The starting design is an 84-residue helical minibinder, and its target is a head-tail joining protein.

Target sequence: MNLNELDYRVAFYSVSNNGPEAGAGNWEEVFSCFAGLYEPTQKDVQLGNLETSKRSVTINIRNAQPDFLPTVNHVFEIKNGMYAGLTFDIKNVAPAKTPNYIKVVGEES

Starting binder: GLAALKRRIRAEMKRKLARLERKRDRLLAVVAKADPGRREALATAVYHQYNREVNEAEDVFEVLLFGPNEARVRRLFEAYLASQ

Computed backbone of the complex, before any changes:
């Protein structure tokens, strides 16, 4: 496994409750890393209950514990490539086939 | 040019990550000889340290690989190499 397979940069955000007086940008970036970007498999679609009307992606990232573990309560943003600037709600998180890697399935926010 | 510089930077990132993997594996070999009751906790700690070290390296290489200005990227890369 090498850098070429992790060609994308992603940032993960937690959503904070800003209340009525909060400004725009309710999300706080909590982690960033390189990622591999893939089309969701049929299993990813089923496990994530992905809607056909929304763009979806699967990313492969290194395990970053204890510093960070993505959850369905996080959002990720892709920083480069064809999806640059798009954000995705995490719908499923599972161990990847590669040891010490995590598969994260996202649906466009 | 910038593309050739970034190829050198990618090669260095690969070497750095390989060094971190070797460090992880050496520490795991030490853990394998530890008291059986402690091995799982020690192995977890080794992986957590490895993960942190890789994350720190990746943050540096993001700046180098995504930088658009060749002269600045070259200066930063040279500073990185000097720090190693």
């Amino acid at each position: 496994m090498n850098l070429n397979e992790l060609d994308y940069r992603v940032a993960f955000y937690s959503v904070s409750n800003n209340g009525p007086e909060a400004g725009a940008g309710n999300w706080e970036e909590v982690f960033s890393c390189f990622a591999g970007l893939y089309e969701p498999t049929q299993k990813d679609v089923q496990l994530g209950n992905l809607e056909t009307s929304k763009r979806s992606v699967t990313i492969n990232i290194r395990n970053a514990q204890p510093d960070f573990l993505p959850t369905v309560n996080h959002v990720f943003e892709i920083k480069n490539g064809m999806y640059a600037g798009l954000t995705f709600d995490i719908k499923n998180v599972a161990p990847a086939k590669t040891p010490n890697y995590i598969k994260v399935v996202g649906e466009e926010s | 040019g910038l593309a050739a510089l970034k190829r050198r930077i990618r090669a260095e990132m690969k070497r750095k990550l390989a060094r971190l993997e070797r460090k992880r594996d050496r520490l795991l070999a030490v853990v394998a000889k530890a008291d059986p009751g402690r091995r799982e906790a020690l192995a977890t700690a080794v992986y957590h340290q490895y993960n942190r070290e890789v994350n720190e390296a990746e943050d540096v290489f993001e700046v180098l690989l995504f930088g658009p200005n060749e002269a600045r990227v070259r200066r930063l890369f040279e500073a990185y190499l000097a720090s190693q």

Every structure and binding verdict here comes from prediction; nothing is measured.

The binder lies against the target mainly through helix 2. At one end of the interface, binder Tyr47, His48 and Asn51 meet target loops carrying Asn63 to Pro66 and Asn100. Further along, three acidic binder residues face arginines on the target's strands: Glu58 pairs with Arg62, while Asp59 and Glu62 pair with Arg9. Target Phe34 offers a nonpolar surface to binder Glu58, Glu62 and Phe66, and to Met13 from helix 1. This design is the first lead, and each new design is made from the current lead.

## Design 1

The binder carrying Asn51Trp, Val54Asp and Glu62Asp is predicted to fall far short of the current lead in binding the target. It has no reliable placement, so any explanation rests on the old contacts.

In the lead, binder Asn51 hydrogen-bonds to target Asn100 and the backbone of Asn63 and Gln65, an arrangement a bulky tryptophan is unlikely to reproduce. Binder Val54 rests against target Arg62, and shortening binder Glu62 may strain its salt bridge to target Arg9. Any of the three changes could be responsible.

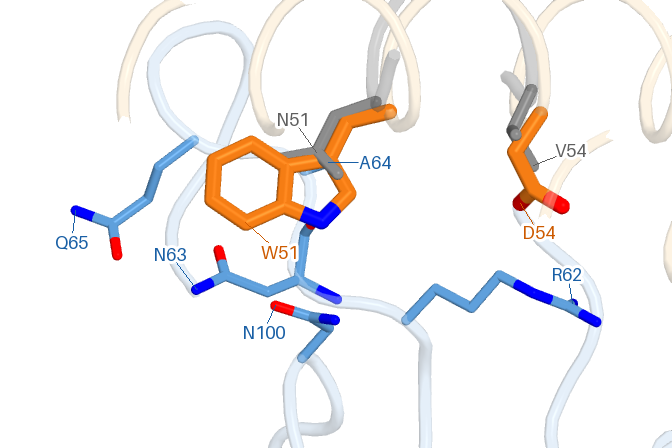
Asn51Trp and Val54Asp, with old side chains in gray and new ones in orange, and target Arg62 to Gln65 and Asn100 in blue. Here and below, any dashes link polar atoms that lie close in one sampled model; the text follows the consensus of the predictions, so the two can differ.

## Design 2

For the Arg10Leu, Glu58Arg and Phe66Tyr variant, the computed verdict is strongly detrimental. No dependable pose emerges, and the lead stays.

Binder Glu58 normally pairs with target Arg62 and hydrogen-bonds to the backbone of Phe34. An arginine here probably turns attraction into repulsion. Binder Arg10 has no stable contact to lose, while Phe66Tyr adds a hydroxyl to a ring lying against target Arg9, Phe34 and Asn80, and may share the blame.

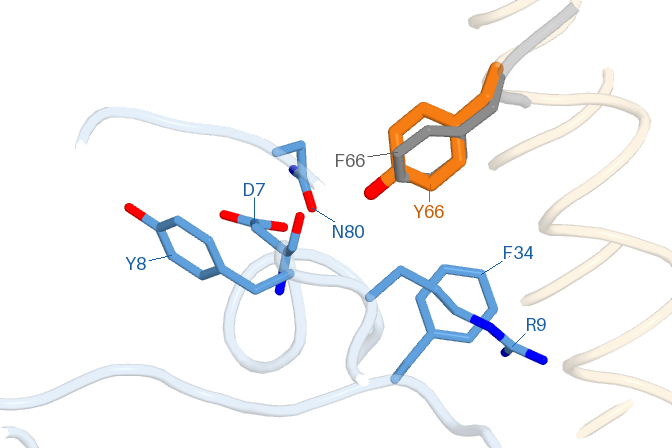
Phe66Tyr laid onto the earlier design's pose, with target Arg9, Phe34 and Asn80.

## Design 3

Following His48Glu, Asn51Gly and Glu58Gln, the complex shows severely impaired predicted binding. The binder's position becomes uncertain, and nothing is kept.

Binder His48 sits against target Gln65 and Pro66 in the lead. Glycine at binder position 51 removes the side chain that hydrogen-bonds to the same loop, and glutamine at 58 keeps glutamate's size without the charge that pairs with target Arg62. Two parts of the interface plausibly weaken together.

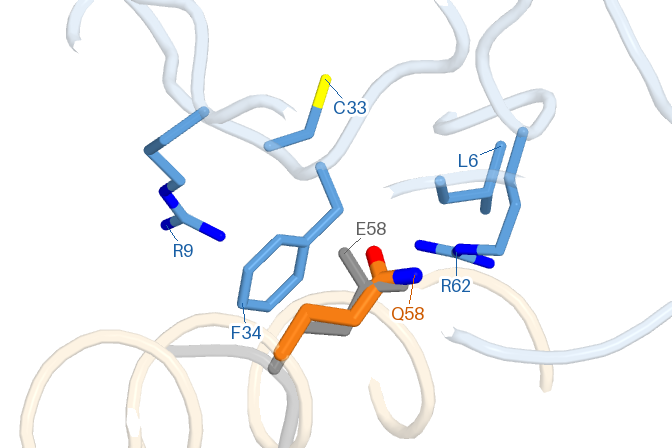
Glu58Gln superimposed on the earlier design's pose, with target Arg9, Cys33, Phe34 and Arg62.

## Design 4

Compared with the current lead, the binder carrying Asn55Glu, Glu62Trp and Leu65Phe shows a loss of predicted affinity and is set aside.

Binder Asn55 touches target Phe31, whereas Glu55 brings a negative charge near target Asp67. Binder Trp62 spreads over target Arg9, Phe34, Lys79 and Asn80 but gives up the salt bridge, and Phe65 loses leucine's faint contact with Phe34. The pose shifts, trading some loop contacts for others. The electrostatic costs may outweigh tryptophan's broader coverage.

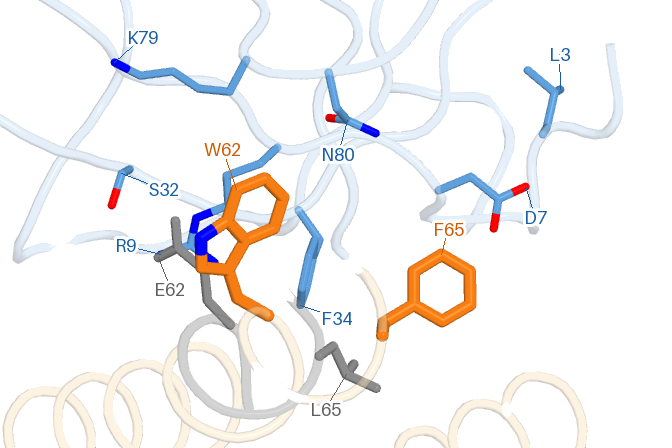
Glu62Trp and Leu65Phe, with target Arg9, Phe34, Lys79 and Asn80.

## Design 5

With Leu17Tyr and Glu62Gln present, the binder's hold on the target is expected to tighten. This becomes the current lead.

On helix 1, binder Leu17 makes no lasting contact, but the longer Tyr17 reaches target Leu6. Binder Gln62 stays against target Arg9 and Phe34, with a hydrogen bond to Arg9 replacing the salt bridge.

The pose also moves. Binder Lys14 now meets target Asn4, His48 hydrogen-bonds to Asp67 and leaves Gln65, Asn51 switches a backbone hydrogen bond from Asn63 to Ala64, and Tyr47 leaves Asn100. Fuller use of helix 1 is a plausible source of the gain, though neither mutation is tested alone.

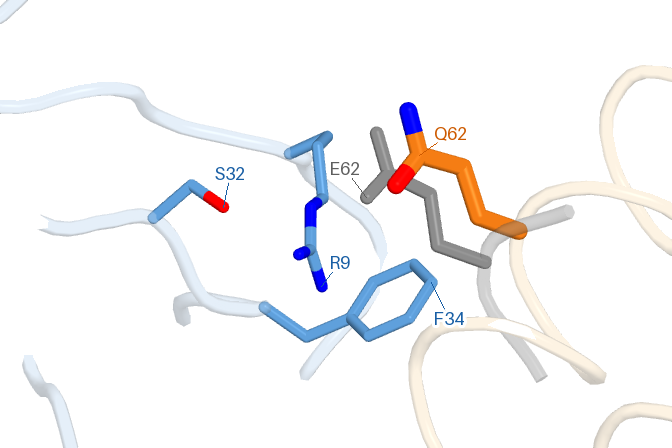
Glu62Gln, with target Arg9, Ser32 and Phe34.

## Design 6

Carrying Lys14Tyr, Arg38Gln and Gln62Glu, the binder outperforms the current lead in predicted binding. All three carry forward alongside Tyr17, returning position 62 to its starting residue.

Binder Tyr14 keeps lysine's contact with target Asn4, and also lies against Leu6 and hydrogen-bonds to its backbone. Tyrosine seems suited to this loop, offering a ring for the leucine and a hydroxyl for the main chain. Binder Glu62 recovers its salt bridge to target Arg9, as does Asp59, and Glu58 regains its hydrogen bond to the Phe34 backbone. Binder position 38 has no consistent contact before or after. Both helices may contribute to the improvement.

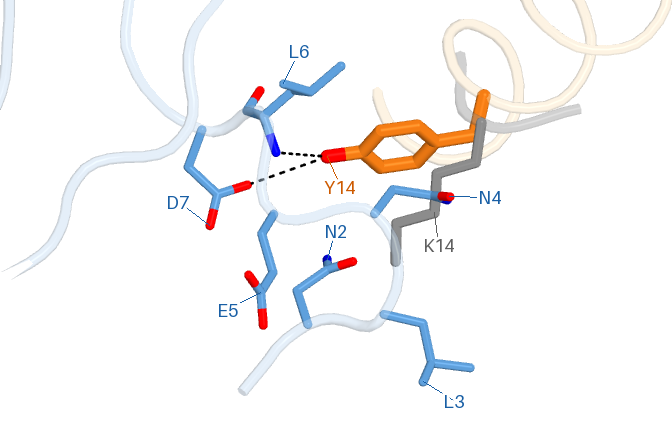
Lys14Tyr, with target Asn2 through Asp7.

## Design 7

The Ala3Pro and Tyr47Leu variant is computed to be about as good as the lead, which stays.

Binder position 3 does not engage the target with either residue. On helix 2, Tyr47 only grazes target Gln65 and Pro66, while Leu47 settles against Pro66. Leucine and proline are compatible nonpolar partners, but the contact brings no evident benefit.

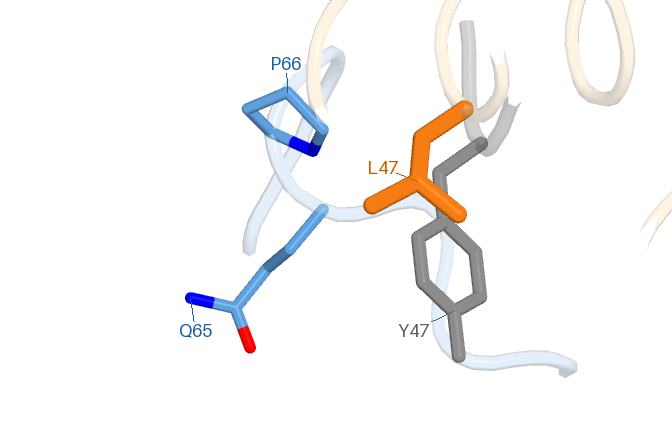
Tyr47Leu, with target Gln65 and Pro66.

## Design 8

After Ala3Pro and Asp59Glu, modelled binding is essentially unchanged, and neither is adopted.

Binder Pro3 again has no partner. Lengthening Asp59 by one methylene preserves its charge but loses the salt bridge to target Arg9. That bridge appears dispensable, perhaps because binder Glu58 and Glu62 also pair with this arginine in the lead.

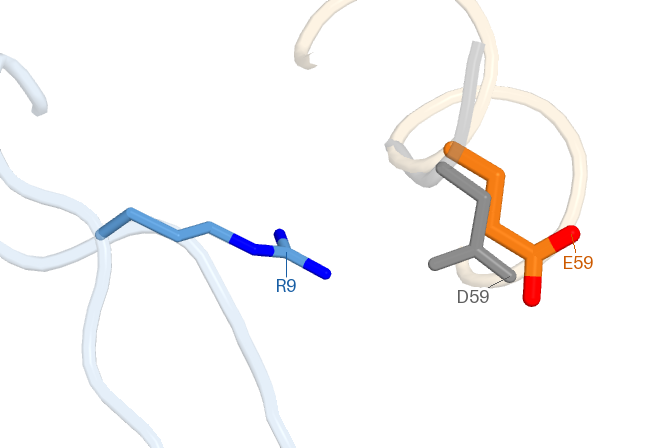
Asp59Glu, with target Arg9.

## Design 9

Relative to the current lead, the binder with Leu27Lys and Tyr47Leu shows no appreciable change in predicted affinity. The lead stands.

Binder position 27, on helix 1, makes no stable target contact as leucine or lysine, so the added charge probably has little to act on. Leu47 again meets target Pro66 without apparent advantage.

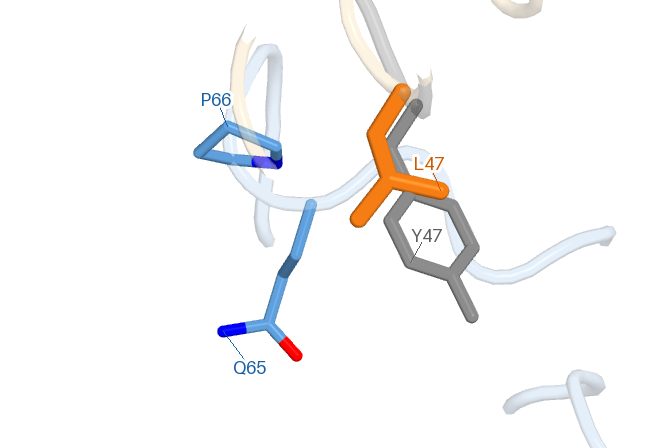
Tyr47Leu beside target Gln65 and Pro66.

## Design 10

Given Tyr14Phe and Tyr17Gly, the binder's grip is predicted to loosen. Both tyrosines stay in the lead.

Without the hydroxyl, binder Phe14 loses the hydrogen bond to the backbone of target Leu6. It also ceases to lie against Leu6 and only brushes Asn4. Gly17 removes the other ring touching Leu6 and may make helix 1 less stable. The result suggests that this patch matters, without separating the two tyrosines' contributions.

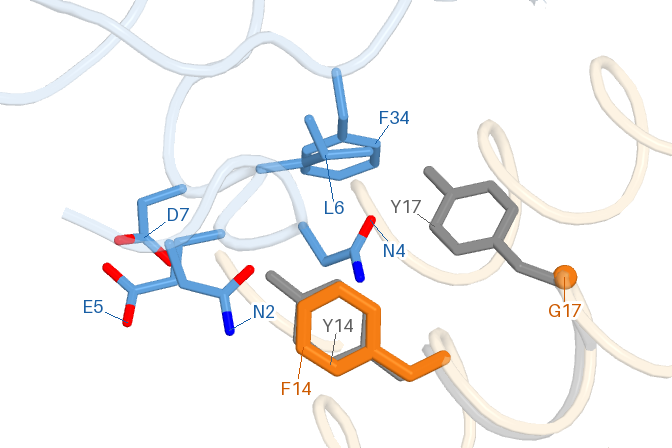
Tyr14Phe and Tyr17Gly, with target Asn4, Leu6 and Phe34.

## Design 11

The binder bearing Glu58Val and Phe66Tyr greatly underperforms the current lead in modelled binding. It cannot be placed with confidence and is dropped.

In the lead, binder Glu58 bridges target Arg9 and Arg62, lies against Cys33 and Phe34, and hydrogen-bonds to the Phe34 backbone. Short, nonpolar valine can make none of those polar bonds. Binder Phe66, beside target Arg9 and Asn80, changes here just as in design 2, so a cost from Tyr66 remains possible.

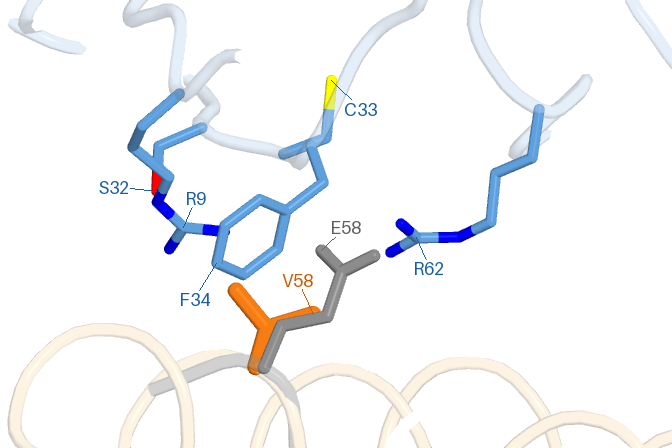
Glu58Val laid onto the earlier design's pose, with target Arg9, Cys33, Phe34 and Arg62.

## Design 12

For Ala11Lys, His48Arg and Asp59Glu together, the predicted effect is inconsequential, and the lead is retained.

Binder Arg48 keeps histidine's contact with target Pro66 and turns the hydrogen bond to Asp67 into a salt bridge. Glu59 again loses target Arg9, and binder position 11 stays out of contact. Since Asp59Glu also appears neutral in design 8, arginine looks like an even exchange for histidine.

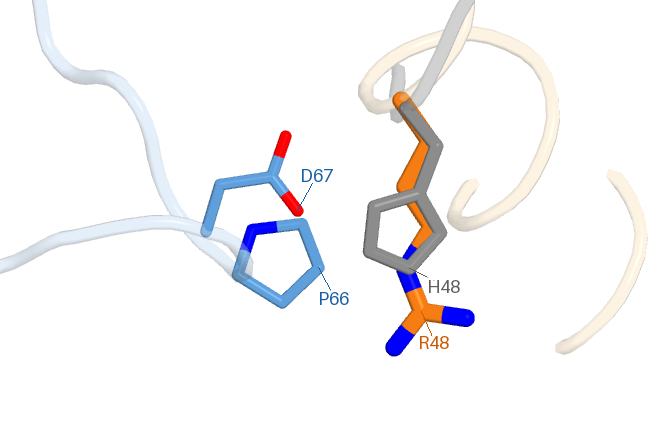
His48Arg, with target Pro66 and Asp67.

## Design 13

Following His48Arg and Glu58Met, computed binding is badly impaired. No trustworthy pose results, and the lead stays.

Arg48 is tolerated in design 12, which points to Glu58Met as the likely cause. Methionine is long enough that it might still touch target Cys33 and Phe34, but it has no carboxylate for the two arginines. Filling the space appears to be insufficient.

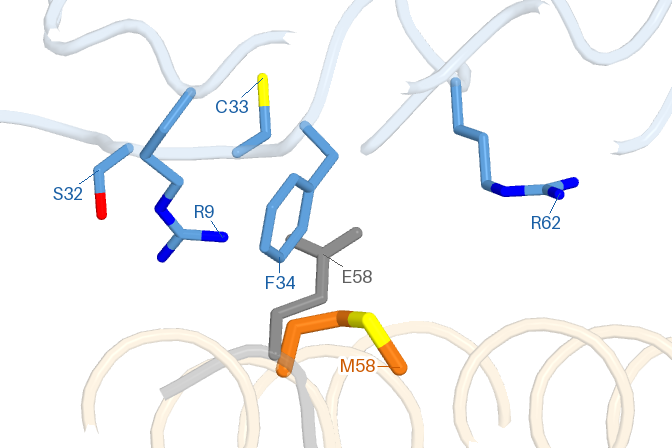
Glu58Met, with target Arg9, Cys33, Phe34 and Arg62.

## Design 14

Against the current lead, the binder carrying Glu58Gln and Asp59Arg shows a large loss of expected affinity. Its placement is unresolved, and it is discarded.

The mutations neutralize one binder acid and reverse the charge of its neighbour. Both pair with target Arg9 in the lead, and Glu58 also pairs with Arg62. Lost attraction and new repulsion probably combine.

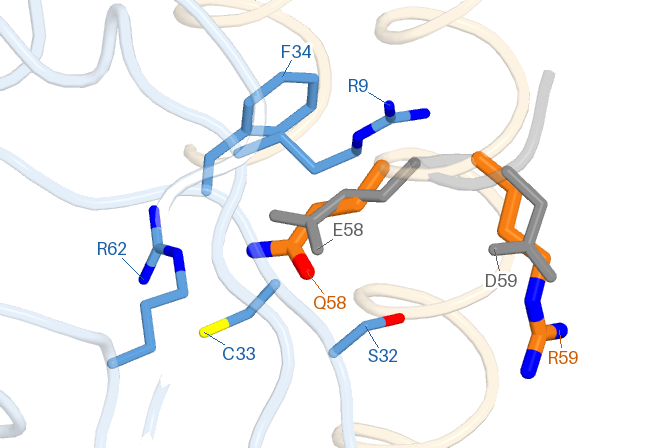
Glu58Gln and Asp59Arg, with target Arg9, Phe34 and Arg62.

## Design 15

With Ile9Val, Tyr47Leu and Pro68Arg in place, the binder's hold is predicted to stay about the same. None carries forward.

Binder positions 9, in helix 1, and 68, in a loop, have no persistent target contact before or after. Leu47 rests on target Pro66 as before, so little changes at the interface.

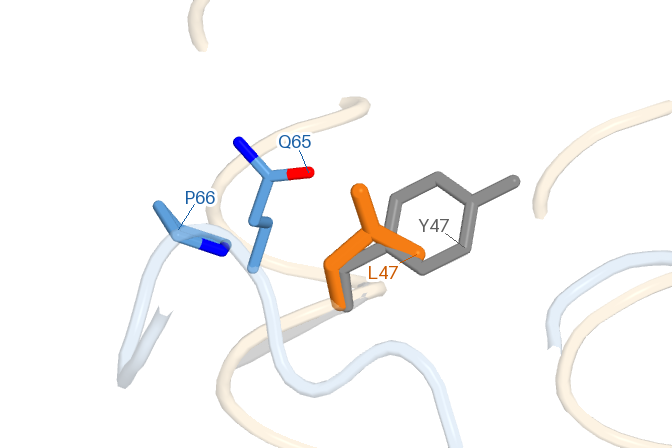
Tyr47Leu, shown with target Gln65 and Pro66.

## Design 16

On the Tyr14Asn, Arg24Leu and Phe61Leu variant, the computed verdict is highly detrimental. The lead is kept.

Binder Asn14 touches target Leu3 and hydrogen-bonds to its backbone, but abandons tyrosine's contacts with Asn4 and Leu6. Binder Leu61 only skims target Phe34, where Phe61 provides an aromatic partner, and Leu24 loses arginine's marginal contact with target Asn100. Removing two rings from the interface is a likely cause, though their shares are unknown.

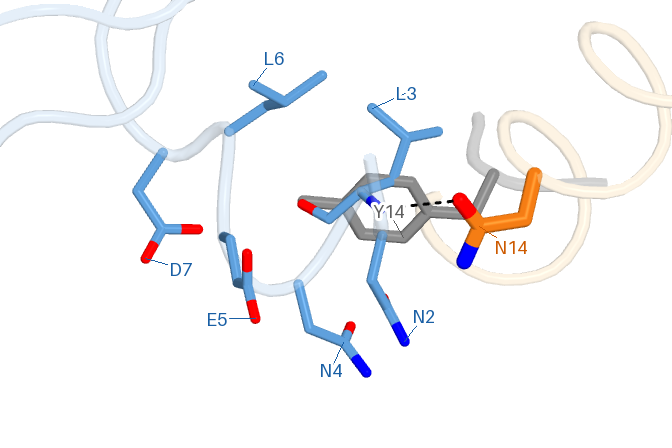
Tyr14Asn, with target Leu3, Asn4 and Leu6.

## Design 17

The binder carrying Ala3Pro, Lys6Asn and Tyr47Leu roughly matches the current lead in predicted binding and does not replace it.

Binder positions 3 and 6, early in helix 1, make no regular contact in either form. Leu47 once more exchanges tyrosine's glancing contacts for a firmer one with target Pro66, to no visible effect.

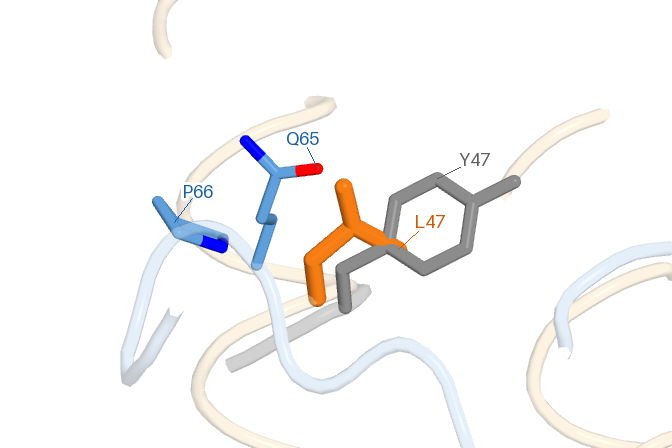
Tyr47Leu near target Gln65 and Pro66.

## The best design

Design 6 is the best overall, with far better predicted binding than the start and a confidently modelled interface. Its net mutations are Lys14Tyr, Leu17Tyr and Arg38Gln.

Final binder: GLAALKRRIRAEMYRKYARLERKRDRLLAVVAKADPGQREALATAVYHQYNREVNEAEDVFEVLLFGPNEARVRRLFEAYLASQ

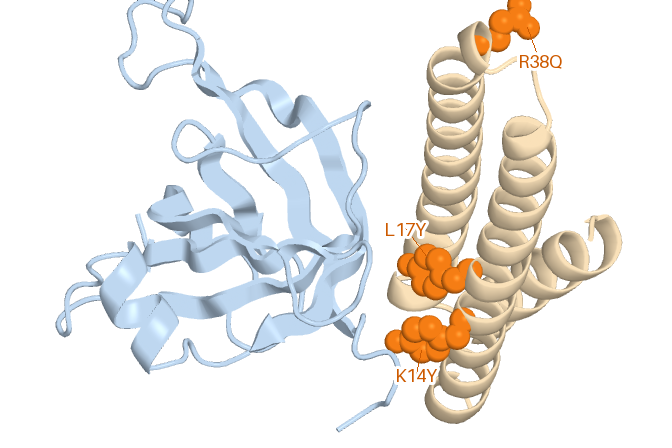
The whole final complex, with the target pale blue, the binder pale orange and side chains that differ from the start as orange spheres.

## What this target wants

The predictions favor an acidic face on helix 2, opposite target Arg9 and Arg62. Binder Glu58 appears central: every design replacing it, whether with arginine, glutamine, valine or methionine, fares far worse, although each carries other mutations. Glu62 supports it, with glutamine also workable there, while the Asp59 salt bridge seems optional.

Around these charges, the predictions favor aromatic side chains: binder Tyr14 and Tyr17 at target Leu6, Phe61 at Phe34, and Phe66 at Arg9 and Asn80. Binder Met13 and Leu65 also flank target Phe34, and Arg10 pairs with Asp7. At the target loop from Ala64 to Asp67, they favor keeping the small, polar binder Asn51, with histidine or arginine at position 48.

Changes away from the interface, and leucine at binder position 47, offer no evident gain. The predictions argue against removing the charge at 58, stripping the interface rings, or placing like charges near the target's arginines or Asp67.